# A minibinder against an archaeal DUF99 family protein

## The starting design and how it sits

The target is a DUF99 family protein from Archaea, possibly a single domain of it, and the binder is an 86-residue minibinder.

Target: MTNVMTVKKEIRILGLDTCRKGVIIGAVVRGGLYLDGVLRLHGADSTNSRAVAKYVRTSRYYPELRVVMTHDKRQTLNGKRLEKAVGLPLIQVATGPTPGYRRYLTKNGTANIRTRLPVETVTRIVALTWTQGKMPEPLRVSHLIAMSKPVALNRRV

Starting design: MDEEFEALKKIIDEGFKDSGVSEDERKQILRFLYIILLGKEPDPKDLKDYKGSPKSADIAEAILYIKKQKPKNLPKSLREAFKEAE

Modelled complex:
């Protein structure tokens, strides 16, 4: 497993959104500022945590990723299984109080998070990446892309 | 240059004309929007092989700006990407 790292301003984080049925949208965001890539996985694999992990691990972005964030509103993924298979620390985010999640207070609001990362590391990551709106940037952008209902997305990106 | 690319370029150029967003940054935004909306890379000739990462906020702004456009001003494939009825 990736050890706790210094959270650099330019940390690369993958946000995964499951709000749209039958597809997962991923946004690779650098330091809450730049969109480095978009991932799209549709079909039966989009509800299989091991298949999602394989898709992430085989992407061109994987060598530089340090953290995966998820907002799994449809509850299609198993967080423990996903984290183990992807080999990166996972930050699961919910929009409201959720069993097994802790509240993290930030200047942008309250985040409900389940993670194995230390609280100080998570707090710094959330503060760095939650620059606007109701979620950290990797999740905000992946959600906006998912809700745009694109005709098709490049699976490889 | 295809219809979708030209339409997006006009929108990006108009939407960001007074924003301090450089021409190179607009190309980055345009490329990502094309990929997001159409699921494929634009023709490299249309972008002159430029590659880079746009600011995530600019992509979000562009997506929201396009959703405010009247659908009849966009090629059908782009209108369907947003399911615009307006």
């Amino acid at each position: 497993m990736t050890n706790v790292m210094t959270v650099k301003k330019e940390i690369r984080i993958l946000g995964l959104d499951t709000c749209r049925k039958g597809v997962i949208i991923g946004a690779v965001v650098r330091g809450g500022l730049y969109l480095d890539g978009v991932l799209r996985l549709h079909g039966a694999d989009s509800t299989n945590s091991r298949a999602v992990a394989k898709y992430v691990r085989t992407s061109r972005y994987y060598p530089e990723l340090r953290v995966v964030m998820t907002h799994d509103k449809r509850q299609t993924l198993n967080g423990k299984r996903l984290e183990k298979a992807v080999g990166l620390p996972l930050i699961q985010v919910a929009t409201g109080p959720t069993p097994g999640y802790r509240r993290y207070l930030t200047k942008n609001g309250t985040a409900n998070i389940r993670t194995r990362l230390p609280v100080e590391t998570v707090t710094r990551i959330v503060a760095l990446t939650w620059t606007q709106g109701k979620m950290p940037e990797p999740l905000r952008v992946s959600h906006l892309i998912a809700m745009s209902k694109p005709v098709a997305l490049n699976r490889r990106v | 240059m295809d219809e979708e690319f030209e339409a997006l370029k006009k929108i990006i150029d108009e939407g960001f004309k007074d924003s301090g967003v450089s021409e190179d940054e607009r190309k980055q935004i345009l490329r990502f929007l094309y990929i997001i909306l159409l699921g494929k890379e634009p023709d490299p000739k249309d972008l002159k092989d430029y590659k880079g990462s746009p600011k995530s906020a600019d992509i979000a702004e562009a997506i929201l700006y396009i959703k405010k456009q009247k659908p009849k001003n966009l090629p059908k494939s782009l209108r369907e990407a947003f399911k615009e009825a307006e």

All structures and binding effects described here are computed predictions, not measurements.

The binder's second helix lies across a target strand, with Phe32 covering target Leu35 through Val38 and Ile36 reaching target Val38 and Ile145. A binder loop and the start of the third helix follow the same strand, making backbone hydrogen bonds from Pro54 to target Leu35 and from Ser56 to target Leu33. Each step tests a mutation on the working design, the best so far.

## The end of the second helix

The first step changes glycine 39 to leucine, at a binder loop position with no steady target contact. Predicted binding stays about the same. The leucine rests against target Arg40 and Val151 and makes a backbone hydrogen bond with Arg155, while binder Ile35 reaches target Val157. Binder Phe32 and Ser56 lose some packing, which may offset these additions. Glycine stays.

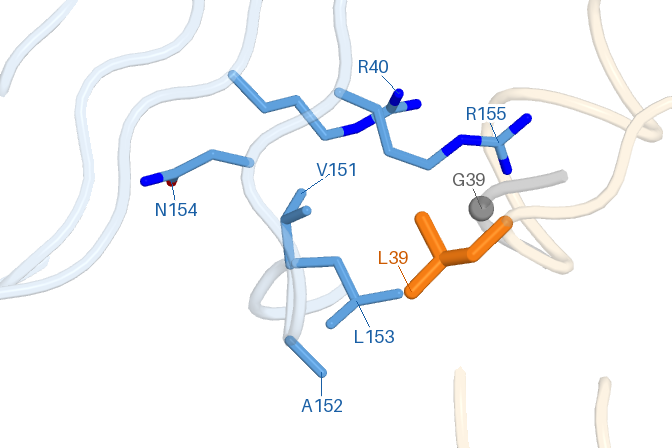
Glycine 39 to leucine near target Arg40, Val151 and Arg155, with the old side chain gray, the new one orange and target residues blue. The close-ups each come from a single predicted structure, whose polar contacts are dashed; some don't hold up in repeat predictions, and the text doesn't count them.

Next comes isoleucine 35 to proline, in the second helix, where the isoleucine has no lasting contact with the target. No real change in binding is expected, and the mutation is set aside. Proline only grazes target Leu153. It often disrupts helices, so the contacts do not explain this tolerance.

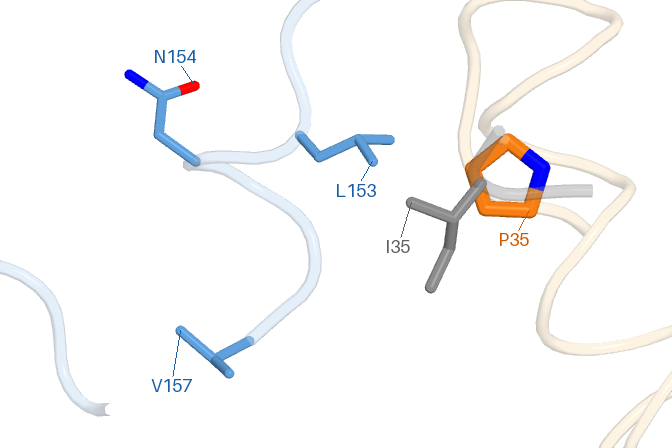
Isoleucine 35 to proline, with target Leu153, Asn154 and Val157.

## The loop along the target strand

Binder Pro54 makes a backbone hydrogen bond with target Leu35. Changing proline 54 to lysine gives a large predicted loss. The complex has no reliable pose, perhaps because the proline ring holds the loop in shape for that bond.

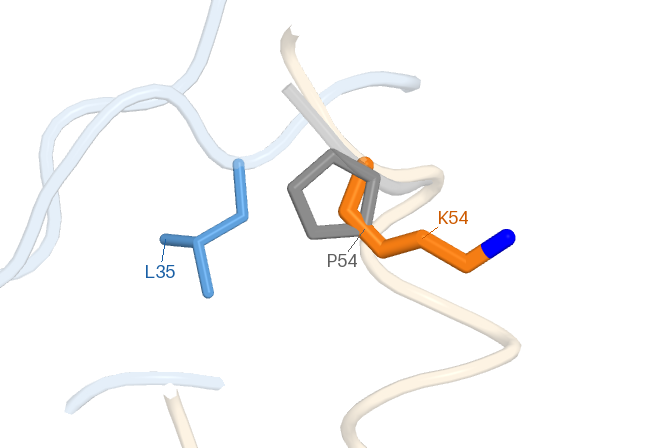
Proline 54 to lysine beside target Leu35.

The following step changes proline 54 to leucine at the same backbone contact. This variant is expected to be a weaker binder. Leucine keeps the bond and adds packing against target Leu35, but binder Ser53 leaves target Asp36 for Tyr34. That shift again suggests that proline positions the loop.

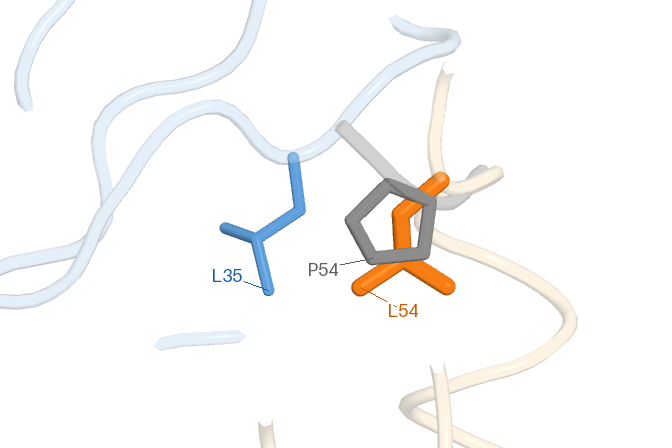
Proline 54 to leucine beside target Leu35.

## The second helix against the target

Leucine 37 to phenylalanine alters a binder residue whose backbone bonds to target Val151. The predicted loss is large. No dependable pose emerges, so the contacts offer no explanation.

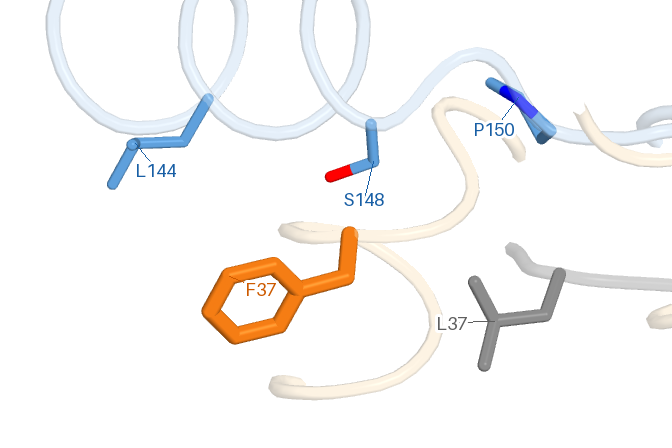
Leucine 37 to phenylalanine, laid onto the earlier pose near target Leu144, Ser148 and Pro150.

Phenylalanine 32 to glutamate replaces the ring covering target Leu35, Asp36, Gly37 and Val38. A much weaker binder is expected. Its placement is uncertain, but a negative charge would plausibly suit neither the nonpolar side chains nor the nearby aspartate.

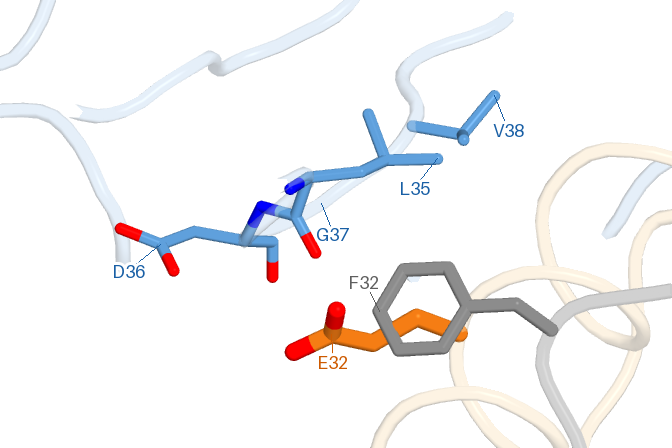
Phenylalanine 32 to glutamate, laid onto the earlier pose over target Leu35 through Val38.

## The strand edge and its surroundings

In the binder loop, Lys55 lies against target Tyr34. Mutating lysine 55 to isoleucine brings a large predicted loss. With no trustworthy pose, one can only infer that a branched side chain fits this loop less well than the long, flexible lysine.

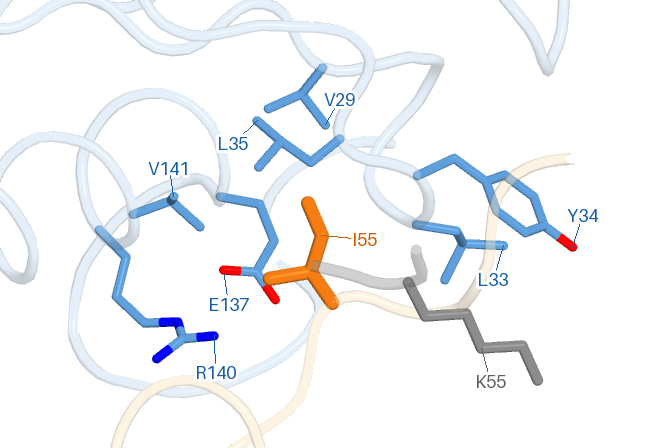
Lysine 55 to isoleucine, with target residues including Leu33, Tyr34 and Glu137.

Proline 54 to methionine returns to the backbone bond with target Leu35. The variant is expected to bind far more weakly. It has no settled pose. Charged, branched and flexible nonpolar replacements all fall short here, which points to proline's backbone restraint as the useful feature.

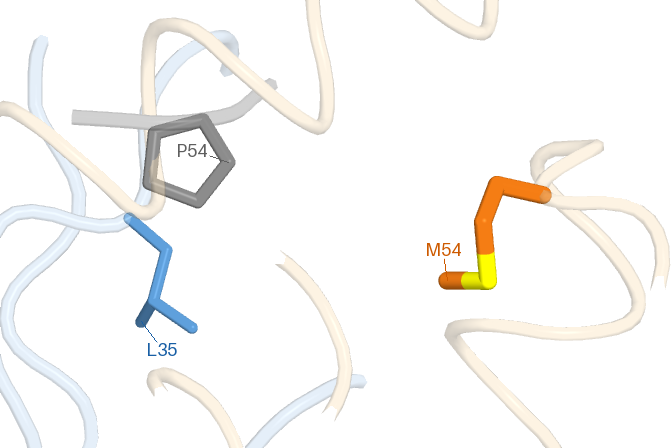
Proline 54 to methionine, laid onto the earlier pose beside target Leu35.

Isoleucine 36 to lysine changes the second-helix side chain that meets target Val38 and Ile145. The result is a large predicted loss. The binder cannot be placed reliably, probably because a charge is costly against these hydrophobic residues.

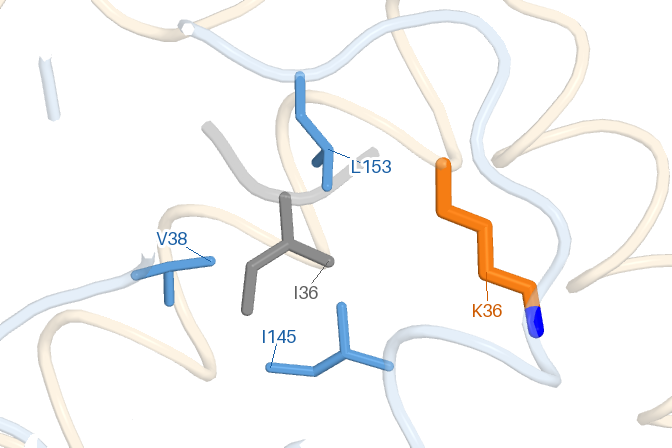
Isoleucine 36 to lysine, laid onto the earlier pose near target Val38, Ile145 and Leu153.

Binder Ser53 touches and hydrogen bonds to target Asp36. With serine 53 to arginine, a weaker binder is expected. Arginine forms a salt bridge with Asp36, bonds to its backbone and contacts target Leu35, but it also approaches target Arg30. Repulsion between the arginines may outweigh the new interactions.

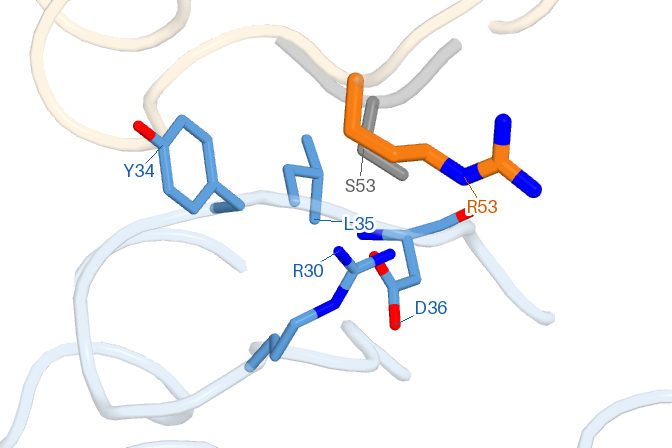
Serine 53 to arginine, with target Arg30, Tyr34, Leu35 and Asp36.

## The helical faces

Isoleucine 63 to lysine alters a third-helix residue that only brushes target Ile145 and Ser148. Predicted binding falls sharply. No pose is well defined. Despite its light contact, the isoleucine may occupy a sheltered, nonpolar space that cannot accommodate a charge. The working design is still the starting one.

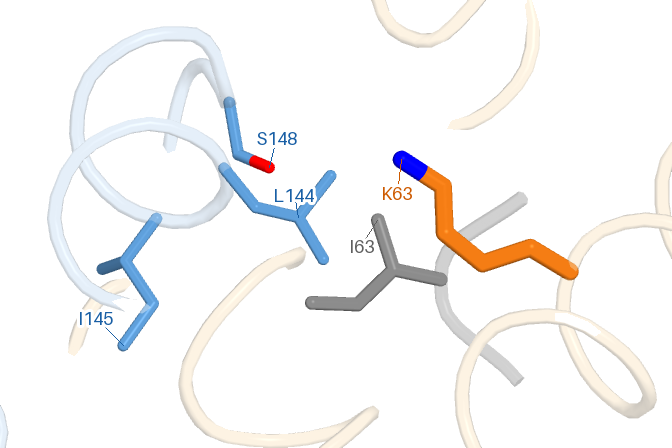
Isoleucine 63 to lysine, with target Leu144, Ile145 and Ser148.

Phenylalanine 32 to methionine revisits the ring over target Leu35 through Val38. This is a predicted gain, and it becomes the working design. Methionine's own contact narrows to target Leu35, while binder Leu64 now meets target Leu144 and binder Ser56 loses packing against target Glu137. A slimmer, flexible hydrophobic side chain may let the helices settle more favorably.

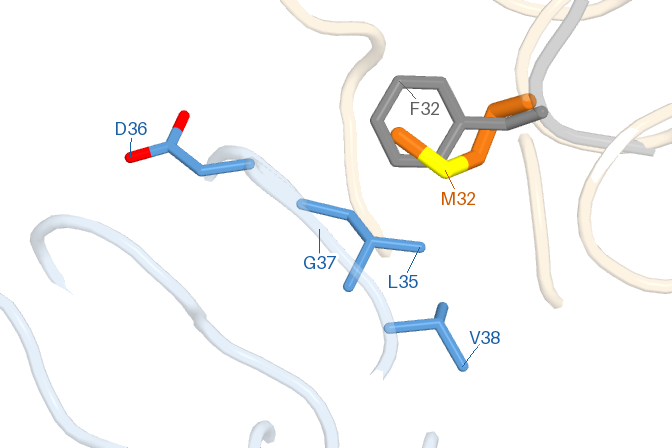
Phenylalanine 32 to methionine over target Leu35 through Val38.

Near the binder's C-terminus, Ala85 rests on target Met147. Alanine 85 to serine is expected to make a much weaker binder. There is no reliable pose to inspect. A hydroxyl may be unwelcome beside methionine, though that hardly explains the size of the loss.

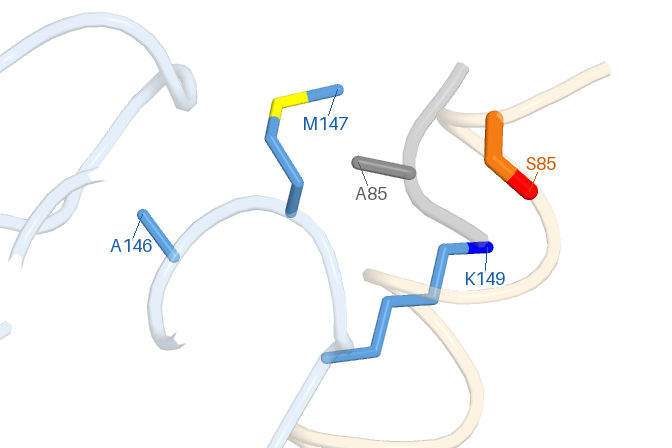
Alanine 85 to serine, laid onto the earlier pose near target Ala146, Met147 and Lys149.

Isoleucine 59 to valine shortens a third-helix side chain that sits against target Leu35. A stronger binder is expected, and valine joins Met32 in the working design. It keeps the Leu35 contact, while binder Ser56 gains packing against target Leu35 and Glu137. Removing one carbon may let the start of this helix sit closer.

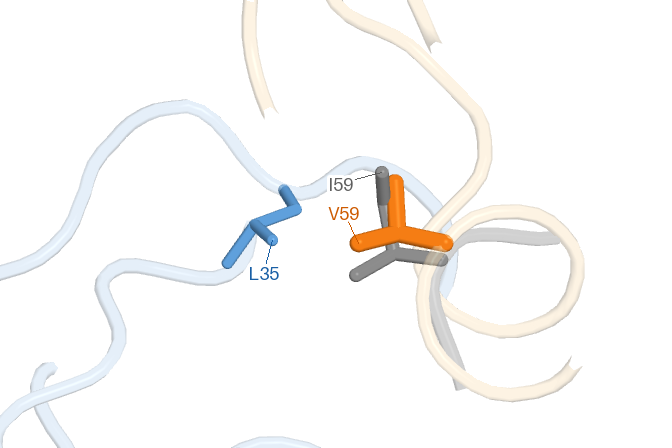
Isoleucine 59 to valine beside target Leu35.

## The target's C-terminal loop and the strand

In this working design, binder Leu37 only skims target Pro150, Val151 and Ala152. Leucine 37 to tyrosine leaves predicted binding essentially unchanged, so leucine stays. Tyrosine lies against target Ser148 and makes a backbone hydrogen bond with Lys149. Ring size alone therefore seems not to explain the phenylalanine result; the hydroxyl or the intervening mutations could account for the difference.

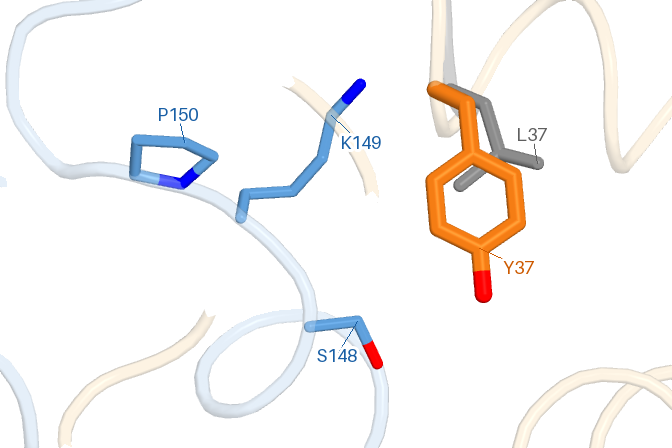
Leucine 37 to tyrosine, with target Ser148, Lys149 and Pro150.

Methionine 32 to tryptophan enlarges a binder side chain that now touches target Leu35 and Gly37. The outcome is a predicted loss. Tryptophan covers target Leu35 through Val38, much as phenylalanine does, and binder Ser53 gains a bond to the target Leu35 backbone. Both rings cover more than methionine yet fare worse, suggesting that fit matters more than coverage.

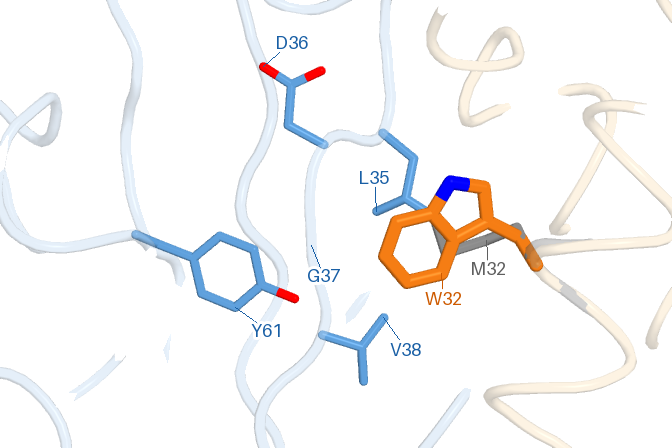
Methionine 32 to tryptophan, with target Leu35 through Val38 and Tyr61.

Serine 56 to methionine changes the start of the third helix, where serine hydrogen bonds to target Glu137 and the Leu33 backbone and touches Leu35. The variant is expected to be a weaker binder. Methionine keeps the backbone-to-backbone bond and spreads over target Val29, Gly32 through Leu35, Glu137 and Val141. The hydroxyl's bonds disappear, and the extra packing apparently cannot replace them.

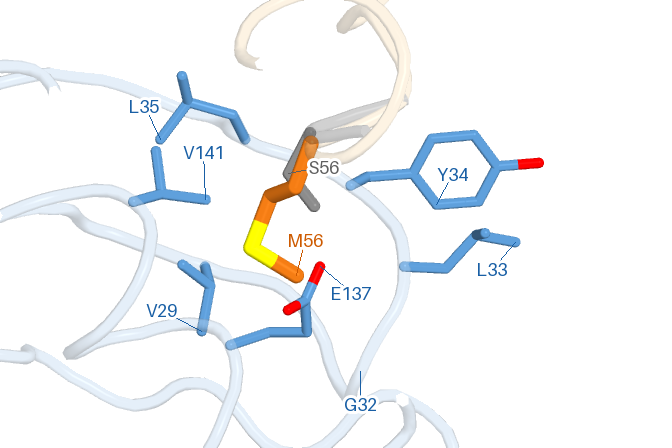
Serine 56 to methionine, with target Val29, Gly32 through Leu35, Glu137 and Val141.

## The resulting complex

The best design carries phenylalanine 32 to methionine and isoleucine 59 to valine. It is expected to be a much stronger binder than the starting design, and its interface is predicted with confidence.

Final design: MDEEFEALKKIIDEGFKDSGVSEDERKQILRMLYIILLGKEPDPKDLKDYKGSPKSADVAEAILYIKKQKPKNLPKSLREAFKEAE

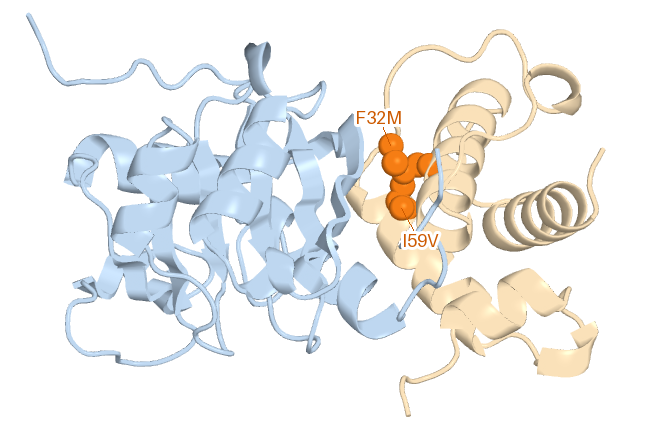
The whole final complex, with the target pale blue, the binder pale orange and the changed side chains as orange spheres.

## What this target wants

The predictions favor a binder that follows the target strand around Leu33 to Asp36 with well-placed hydrogen bonds. On the binder, that means proline at 54, lysine at 55 against target Tyr34, and small hydroxyl side chains at 53 and 56 for target Asp36 and Glu137.

Around target Leu35, they favor modest hydrophobic side chains: methionine at binder position 32 and valine at 59. Binder Ile36 and Ile63 are best kept nonpolar against the target surface formed by Val38, Leu144 and Ile145, and Ala85 is best left as it is. Binder positions 35 and 39 tolerate the replacements tried without a predicted gain, while 37 accepts tyrosine but, in the starting design, not phenylalanine.

The predictions argue against charges at binder positions 32, 36 and 63, aromatic bulk at 32, an arginine near target Arg30, and giving up the loop's proline or the Ser56 hydroxyl for more packing.